Side-chain replacements in a nanobody directed at an XRE family regulator

A surface that mixes hydrophobic side chains with charges and exposed backbone poses a double problem: a binder must cover the apolar groups while finding partners for the polar groups it takes out of water. The site considered here, on an XRE family transcriptional regulator from the Terrabacteria group, is such a surface. Every structure and binding outcome described is computed, and none comes from experiment.

Target sequence: MTLFVMDISPLQRSFGLRCKELRSKSGYSQVQFANRIGMDRSYYASIEVGRRNVSLSNLCKIANGFDMTIAALMTGVTEKTD

Starting nanobody: QLQLVESGGGLVQAGGSLRLSCTASGSTFSMGWFRQGPGKEREFVAYIGGLDGSTNYADSVKGRFTISRDNAKNTLYLQMNSLKSEDTAVYYCAARLDMYDPSFVWGKGTRVTVSS

A model of the two together, with the target as the first chain:
């Protein structure tokens, strides 16, 4: 039953791309960044390719890992297609 | 343009101590230390966050290394105790200029060699 659930795949992909962009600029590998924030590396890799609906708790870990507020982390992140 | 100059590296016996320094040419949002061992990727060591000044350490150095800074001197320190051969690396000072750009400005590095 999915009639009452929004399709958030575009948001997940947008956030994944944002994380990848920030990590690339910071010079961390996926393994290094996942370790820095205390997150399973396979799970983090899944986030970057847009396959996870990330919890608020995991948003905090990622934001802290980049030394950013959650608002700064979410810059340009959108649920809109294209 | 921000410049970072590391010093304090050298040769030390296992179990020994060293203190690294890094002087910044201006104000920074945040600063930290990374290192690159022989044949390895550069890895995170320690960081002082810009938002709240909190310290973070890699698991491999917790309890042995202490990061601190003196804002009046624009200088970052790394006190390294109980050194192990695994700590042999070039140590790089790194800094960010603001919260919105996660890019680091890097120093040229200082070599630390821990002999057994």
């Amino acid at each position: 039953m999915t009639l009452f659930v929004m399709d958030i795949s575009p948001l997940q992909r947008s956030f994944g791309l944002r994380c990848k962009e920030l990590r690339s600029k910071s010079g961390y590998s996926q393994v290094q960044f996942a370790n820095r924030i205390g997150m399973d590396r396979s799970y983090y890799a899944s986030i970057e390719v847009g396959r996870r609906n990330v919890s608020l708790s995991n948003l905090c870990k990622i934001a802290n890992g980049f030394d950013m507020t959650i608002a700064a982390l979410m810059t340009g992140v959108t649920e809109k297609t294209d | 343009q921000l410049q970072l100059v590391e010093s304090g590296g050298g040769l030390v016996q296992a179990g020994g101590s060293l203190r690294l320094s890094c002087t910044a040419s201006g104000s920074t949002f945040s600063m930290g230390w990374f290192r690159q061992g022989p044949g390895k990727e550069r890895e995170f060591v320690a960081y002082i966050g810009g938002l709240d000044g909190s310290t973070n350490y890699a698991d491999s150095v917790k309890g042995r290394f202490t990061i601190s800074r003196d804002n009046a001197k624009n200088t970052l320190y790394l006190q390294m105790n109980s050194l192990k051969s695994e700590d042999t690396a070039v140590y790089y000072c790194a800094a960010r200029l603001d919260m919105y750009d996660p890019s680091f400005v890097w120093g040229k590095g200082t070599r630390v060699t821990v002999s057994s």

Numbering runs sequentially along each chain. The target presents L22, K25, S26, Q32, R36, F66 and A72 on helices, and Y28, D67, M68 and T69 on loops. Each trial makes replacements in the current lead, initially the starting nanobody, and they are carried forward only if the variant ranks higher.

Trial 1, G49K+R96K, replaces a glycine that grazes target D67 and an arginine that hydrogen-bonds to the backbone of target F66. The variant is predicted to bind far more loosely than the current lead. No reliable complex emerges; lysine may be too bulky at 49, or a poor substitute for the guanidinium group at 96.

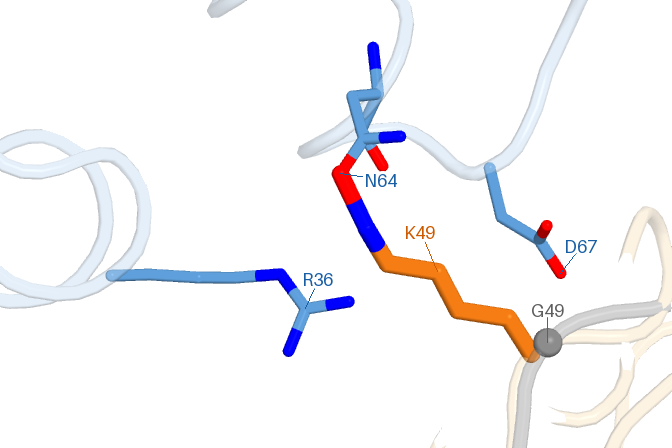
G49K near target R36, N64 and D67, with the old side chain gray, the new one orange and target residues blue. Throughout, dashed lines are the polar contacts of just the one model drawn; the discussion ignores those that don't recur across predictions.

Trial 2, Y47F+F104Y, removes the hydroxyl from a tyrosine that packs against and hydrogen-bonds to target D67, and adds one to a ring resting on target S26. Modelled binding is worse. F47 lies against target R36 and D67 without the hydrogen bond, while Y104 only brushes target S26 and Y28. Either loss could account for the decline.

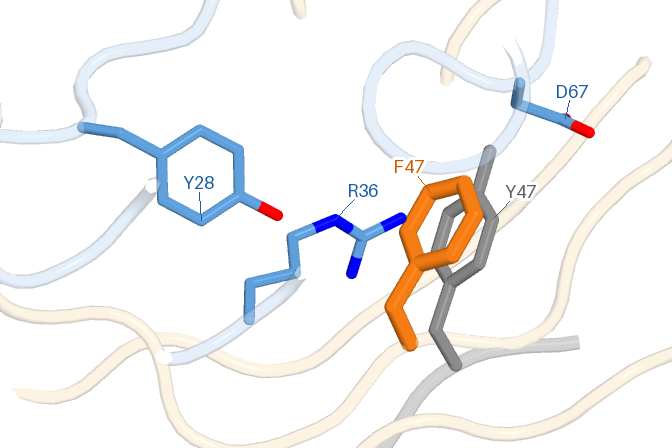
Y47F with target Y28, R36 and D67.

Trial 3, Y47W+G50Q, enlarges residues that hydrogen-bond to target D67, Y47 through its side chain and G50 through its backbone. The pair is predicted to disfavor binding strongly. The nanobody cannot be placed with confidence, perhaps because the larger groups crowd the aspartate.

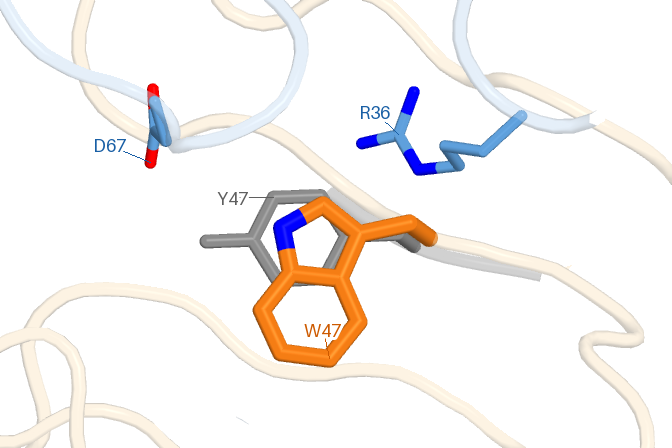
Y47W beside target R36 and D67.

In trial 4, Y47E+R96W alters hydrogen-bond partners of target D67 and the target F66 backbone. Much looser binding is expected, and no dependable pose results. Glutamate plausibly repels the aspartate, and tryptophan is unlikely to reproduce the reach of arginine.

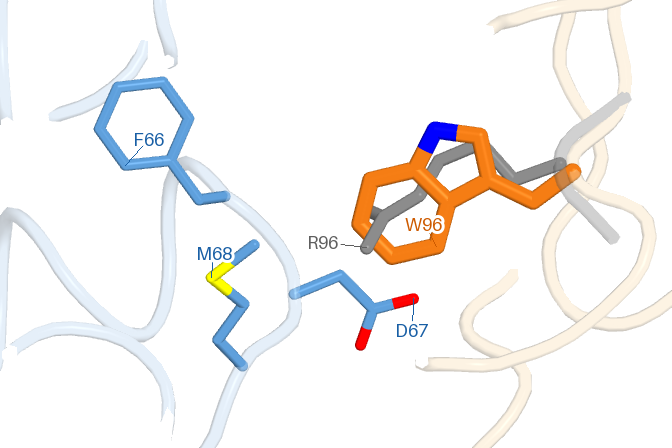
R96W laid onto the earlier pose, with target F66, D67 and M68.

Trial 5, L51N+P102G, changes a leucine lying on target M68 and a proline set against target L22, K25 and M68. Under these replacements, computed binding is far worse. The model settles on no clear arrangement, but both changes remove hydrocarbon that probably helps cover this apolar patch.

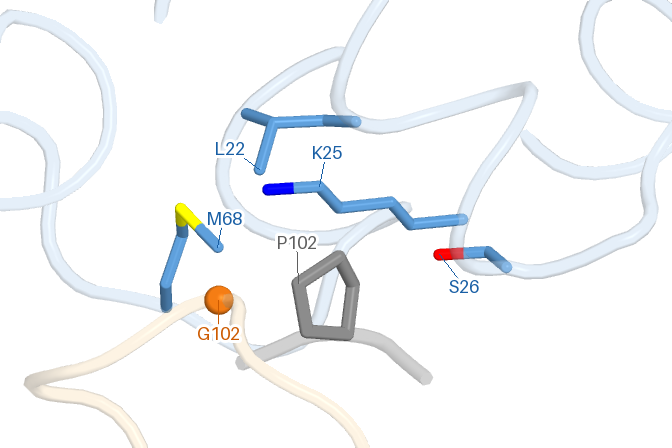
P102G with target L22, K25, S26 and M68.

Trial 6, L51I+P102R, varies the same neighbors of target M68. The combination strongly disfavors predicted binding and leaves the pose unresolved. A long cation beside target L22 seems the harsher change, although the altered branching of isoleucine cannot be excluded.

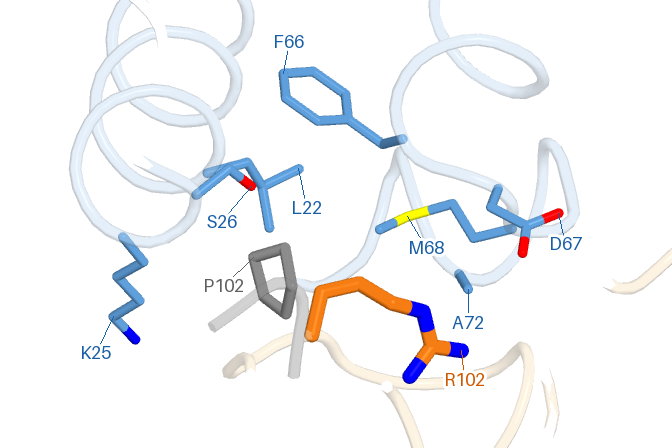
P102R among target residues including L22, K25, F66 and M68.

Trial 7, F29K+L51R, puts positive charges where the nanobody rests on target D67 and M68, respectively. The variant is modelled as a far looser binder, with no trustworthy placement. Any attraction to the aspartate apparently fails to repay the loss of aromatic and aliphatic packing.

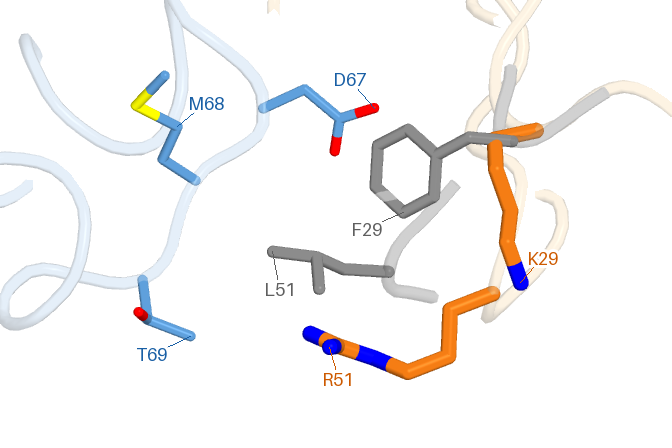
F29K+L51R laid onto the earlier pose, with target D67, M68 and T69.

In trial 8, S30Y+R96W replaces a serine at the fringe of target D67 and the arginine bonded to the target F66 backbone. Predicted binding is much worse, and no convincing complex forms. R96W is shared with trial 4, which casts suspicion on it, though neither trial tests it alone.

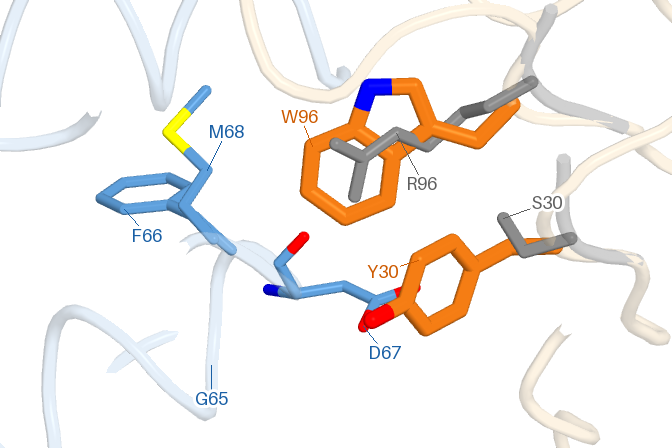
S30Y+R96W superposed on the earlier pose, with target G65, F66, D67 and M68.

Trial 9, G49S+R96Q, returns to the glycine beside target D67 and the arginine at target F66. The pair disfavors binding in the prediction. In a shifted pose, binder S49 and S30 hydrogen-bond to target D67, Q96 to its backbone, and M99 to the backbone of target T69. However, binder G50 loses its bond to the aspartate, and L51 and Y100 leave target M68 and A72. The new polar contacts seem not to compensate.

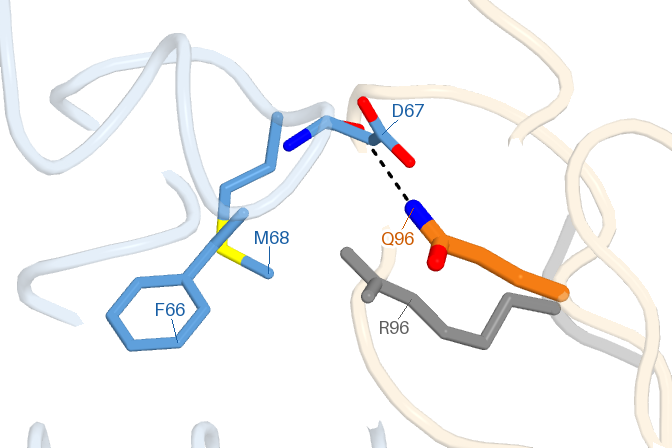
R96Q with target F66, D67 and M68, the old binder laid onto the new pose.

Trial 10, L51R+S103Y, replaces the leucine on target M68 and a serine that scarcely reaches target K25. Looser binding is predicted. R51 packs against and hydrogen-bonds to target N64, while Y103 merely skims target T75. The nanobody moves, gaining contact with target K25, S26 and G27, but Y47 parts from target D67 and Y100 from target A72, probably an unfavorable exchange.

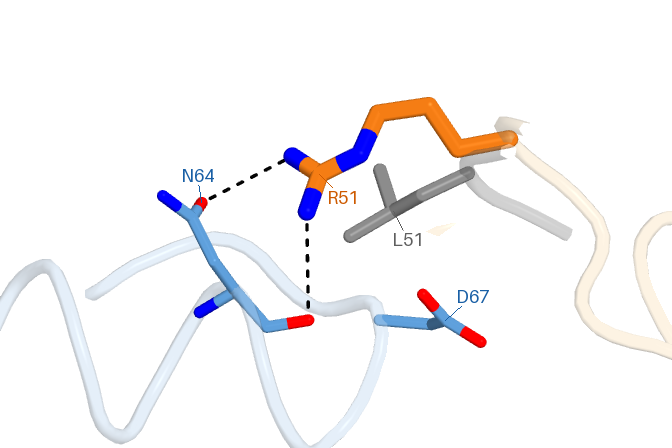
L51R with target N64 and D67, the old binder laid onto the new pose.

Trial 11, P102V+S103R, changes the proline against target L22, K25 and M68 and the serine just within reach of target K25. Computed binding is better, and the variant becomes the current lead. V102 sits against target L22, K25, S26 and F66, and R103 packs along target K25. Valine may fit this apolar surface more closely, while arginine, facing a like charge, presumably uses its hydrocarbon stem. Their contributions cannot be separated.

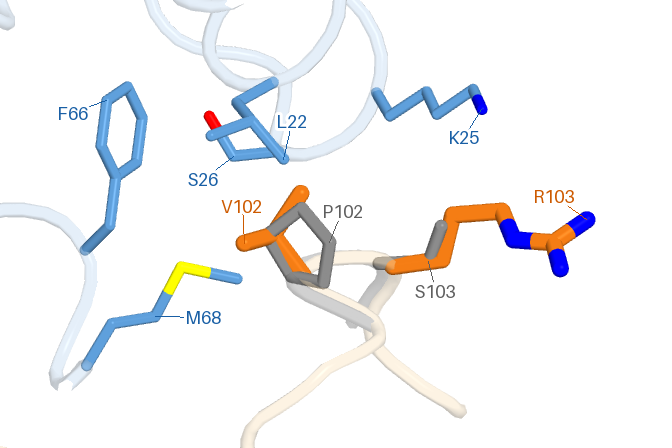
P102V+S103R with target L22, K25, S26, F66 and M68.

In trial 12, S30H+V102D alters the serine bordering target D67 and the valine on target L22, K25, S26 and F66. The pair is predicted to disfavor binding heavily, and the pose is uncertain. Burying a carboxylate against leucine and phenylalanine is a likely cost; the part played by histidine is unknown.

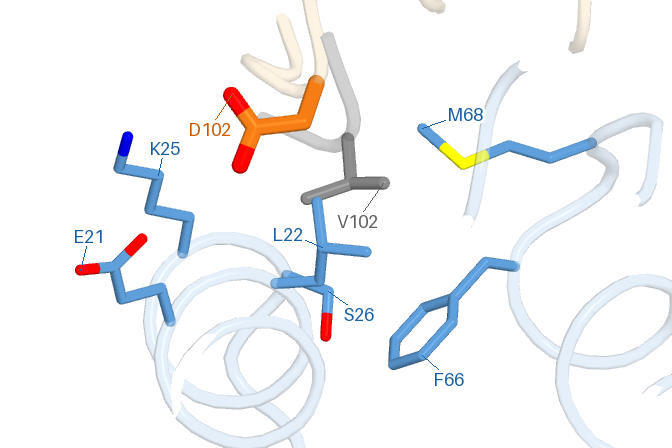
V102D laid onto the earlier pose, near target residues including E21, L22, K25 and F66.

Trial 13, D52T+T55P, replaces residues that have no persistent contact with the target. The variant is expected to bind more tightly, and both replacements join the current lead. T52 and P55 make no lasting contact either, so direct interactions do not explain the gain. A stiffer loop or the removal of a negative charge might contribute.

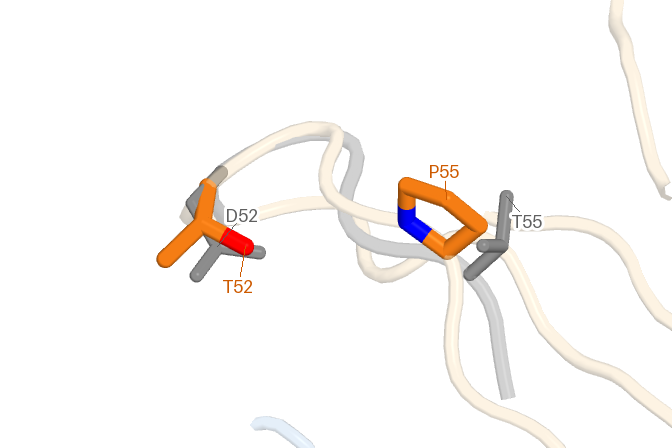
D52T+T55P, with no target residue close enough to be drawn.

Trial 14, F29Y+R103W, changes the ring on target D67 and the arginine along target K25. Modelled binding is far worse, with no credible pose. The added hydroxyl may lack room, or the rigid indole may fit poorly where a flexible chain lies.

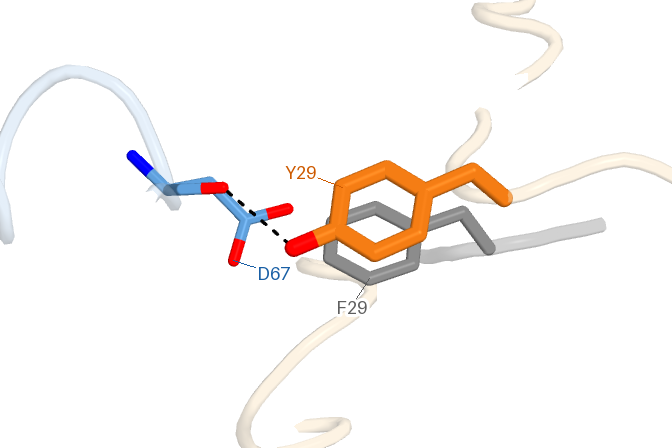
F29Y beside target D67.

Trial 15, L51R+R96K, replaces the leucine, which now covers target M68 and T69, and the arginine bonded to the target F66 backbone. The pair strongly disfavors computed binding. Yet K96 keeps that bond, and R51 retains the packing while hydrogen-bonding to target N64 and the M68 backbone. Despite further gains elsewhere, binder Y47 loses its bond to target D67, and M99 leaves target M68 and A72. These indirect losses may matter, but the contacts do not readily explain so large a decline.

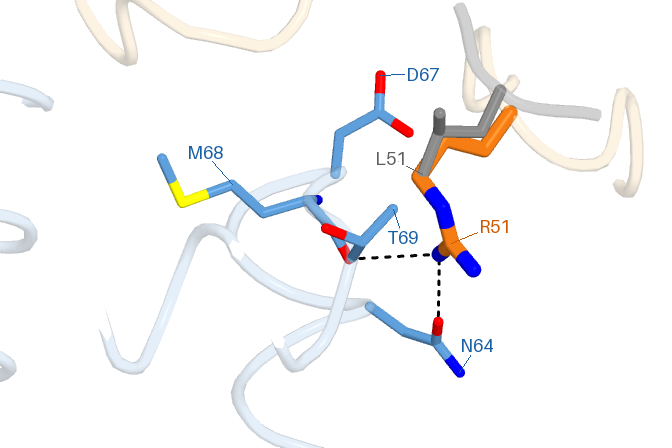
L51R with target N64, D67, M68 and T69.

In trial 16, R96T+V102N shortens the donor to the target F66 backbone and puts an amide in place of the valine facing target L22 and F66. Far looser binding is predicted, without a well-defined complex. Threonine is probably too short for the bond, and asparagine too polar for the patch.

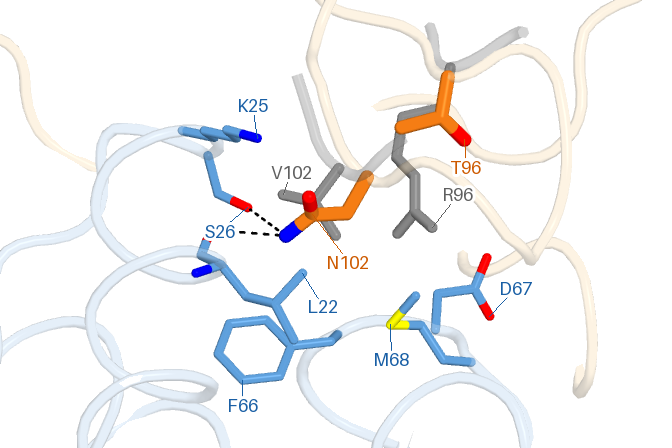
R96T+V102N with target L22, K25, S26, F66, D67 and M68.

Trial 17, S30A+G49S, removes one hydroxyl and adds another at positions that only graze target D67. Predicted binding is better, and the current lead takes up both replacements. A30 stays peripheral, whereas S49 hydrogen-bonds to the aspartate, and binder L51 gains packing and a backbone hydrogen bond there. A small donor seems to suit position 49, which suggests that R96Q is the liability in trial 9, although G49S is never tested alone.

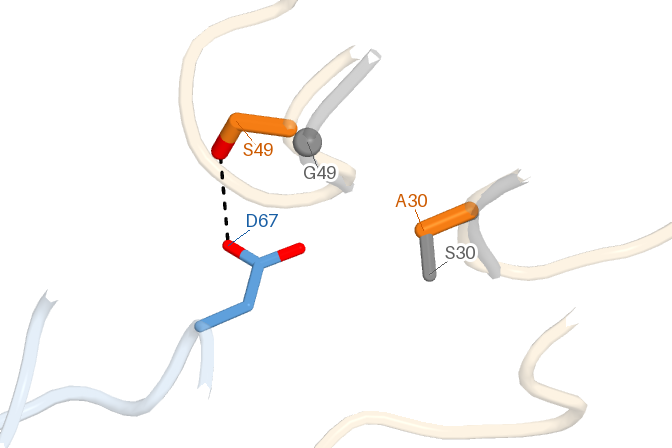
S30A+G49S beside target D67.

Trial 18, Y47N+R103D, replaces the tyrosine bonded to target D67 and the arginine lying on target K25. In the model, the pair greatly disfavors binding and yields no reliable placement. Asparagine probably cannot span the distance that tyrosine does, and aspartate offers less packing surface than arginine.

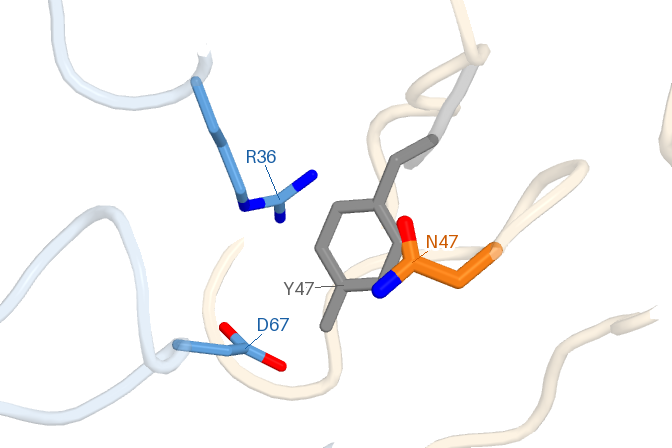
Y47N with target R36 and D67.

Trial 19, M99F+R103D, changes a methionine spread over target M68, T69 and A72, together with the arginine on target K25. The variant is expected to bind much more loosely. F99 keeps target T69 and A72 but loses M68, and D103 packs against target K25 without a hydrogen bond, despite their opposite charges. Other contacts rearrange: binder R96 gains a bond to the target D67 backbone, for example, while R42 loses its bond to target Q32. A rigid ring may follow this surface less well than methionine, though R103D could equally be responsible.

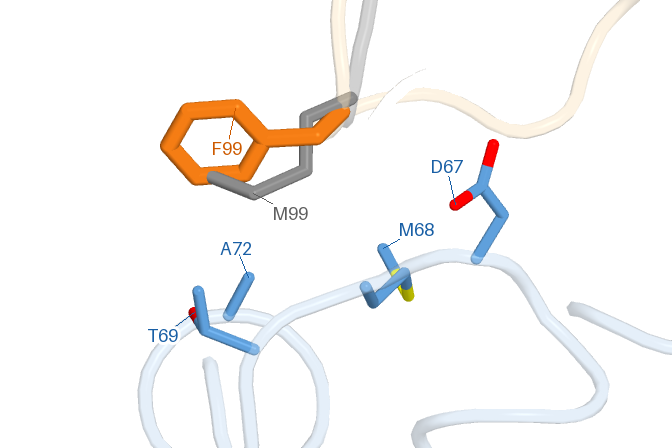
M99F with target D67, M68, T69 and A72.

The highest-ranked design is that of trial 17, which carries S30A+G49S+D52T+T55P+P102V+S103R. It is predicted to bind far better than the starting nanobody, and its interface is modelled with confidence.

Final sequence: QLQLVESGGGLVQAGGSLRLSCTASGSTFAMGWFRQGPGKEREFVAYISGLTGSPNYADSVKGRFTISRDNAKNTLYLQMNSLKSEDTAVYYCAARLDMYDVRFVWGKGTRVTVSS

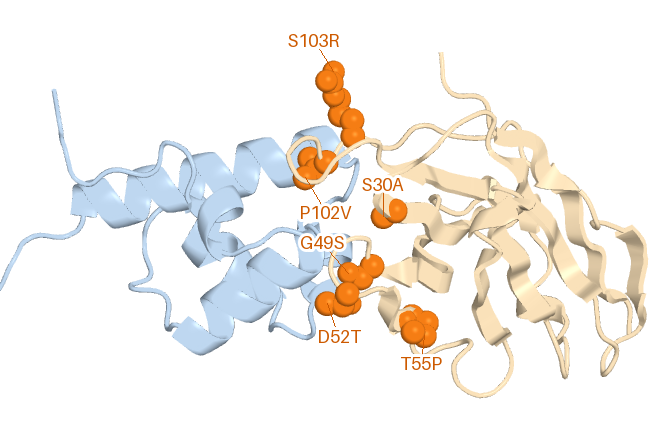
The whole final complex, with the target pale blue, the binder pale orange and side chains that differ from the start as orange spheres.

The predictions favor a binder that surrounds target D67 with neutral hydrogen-bond donors: tyrosine at 47, a small serine at 49, and the backbone at 50 and 51, with phenylalanine packed alongside at 29. They also favor arginine at 96, reaching the target F66 backbone; every variant that replaces it ranks lower, though always alongside another change. At the rim, binder F34 and F44 rest on target Y28 and R36, while binder E41 and the R42 backbone hydrogen-bond to target Q32, and N56 to target R36.

The apolar surface is best served, in these models, by aliphatic side chains: leucine at 51 and methionine at 99 over target M68 and T69, and valine at 102 against target L22 and F66. Binder Y100 covers target A72, and arginine at 103 lies along target K25. Threonine at 52 and proline at 55 are favored together without steady target contact. Within the limits of paired replacements, the predictions argue against charged or polar residues at 51 and 102, glycine at 102, bulk at 49 and 50, aspartate at 103, and giving up Y47 or R96.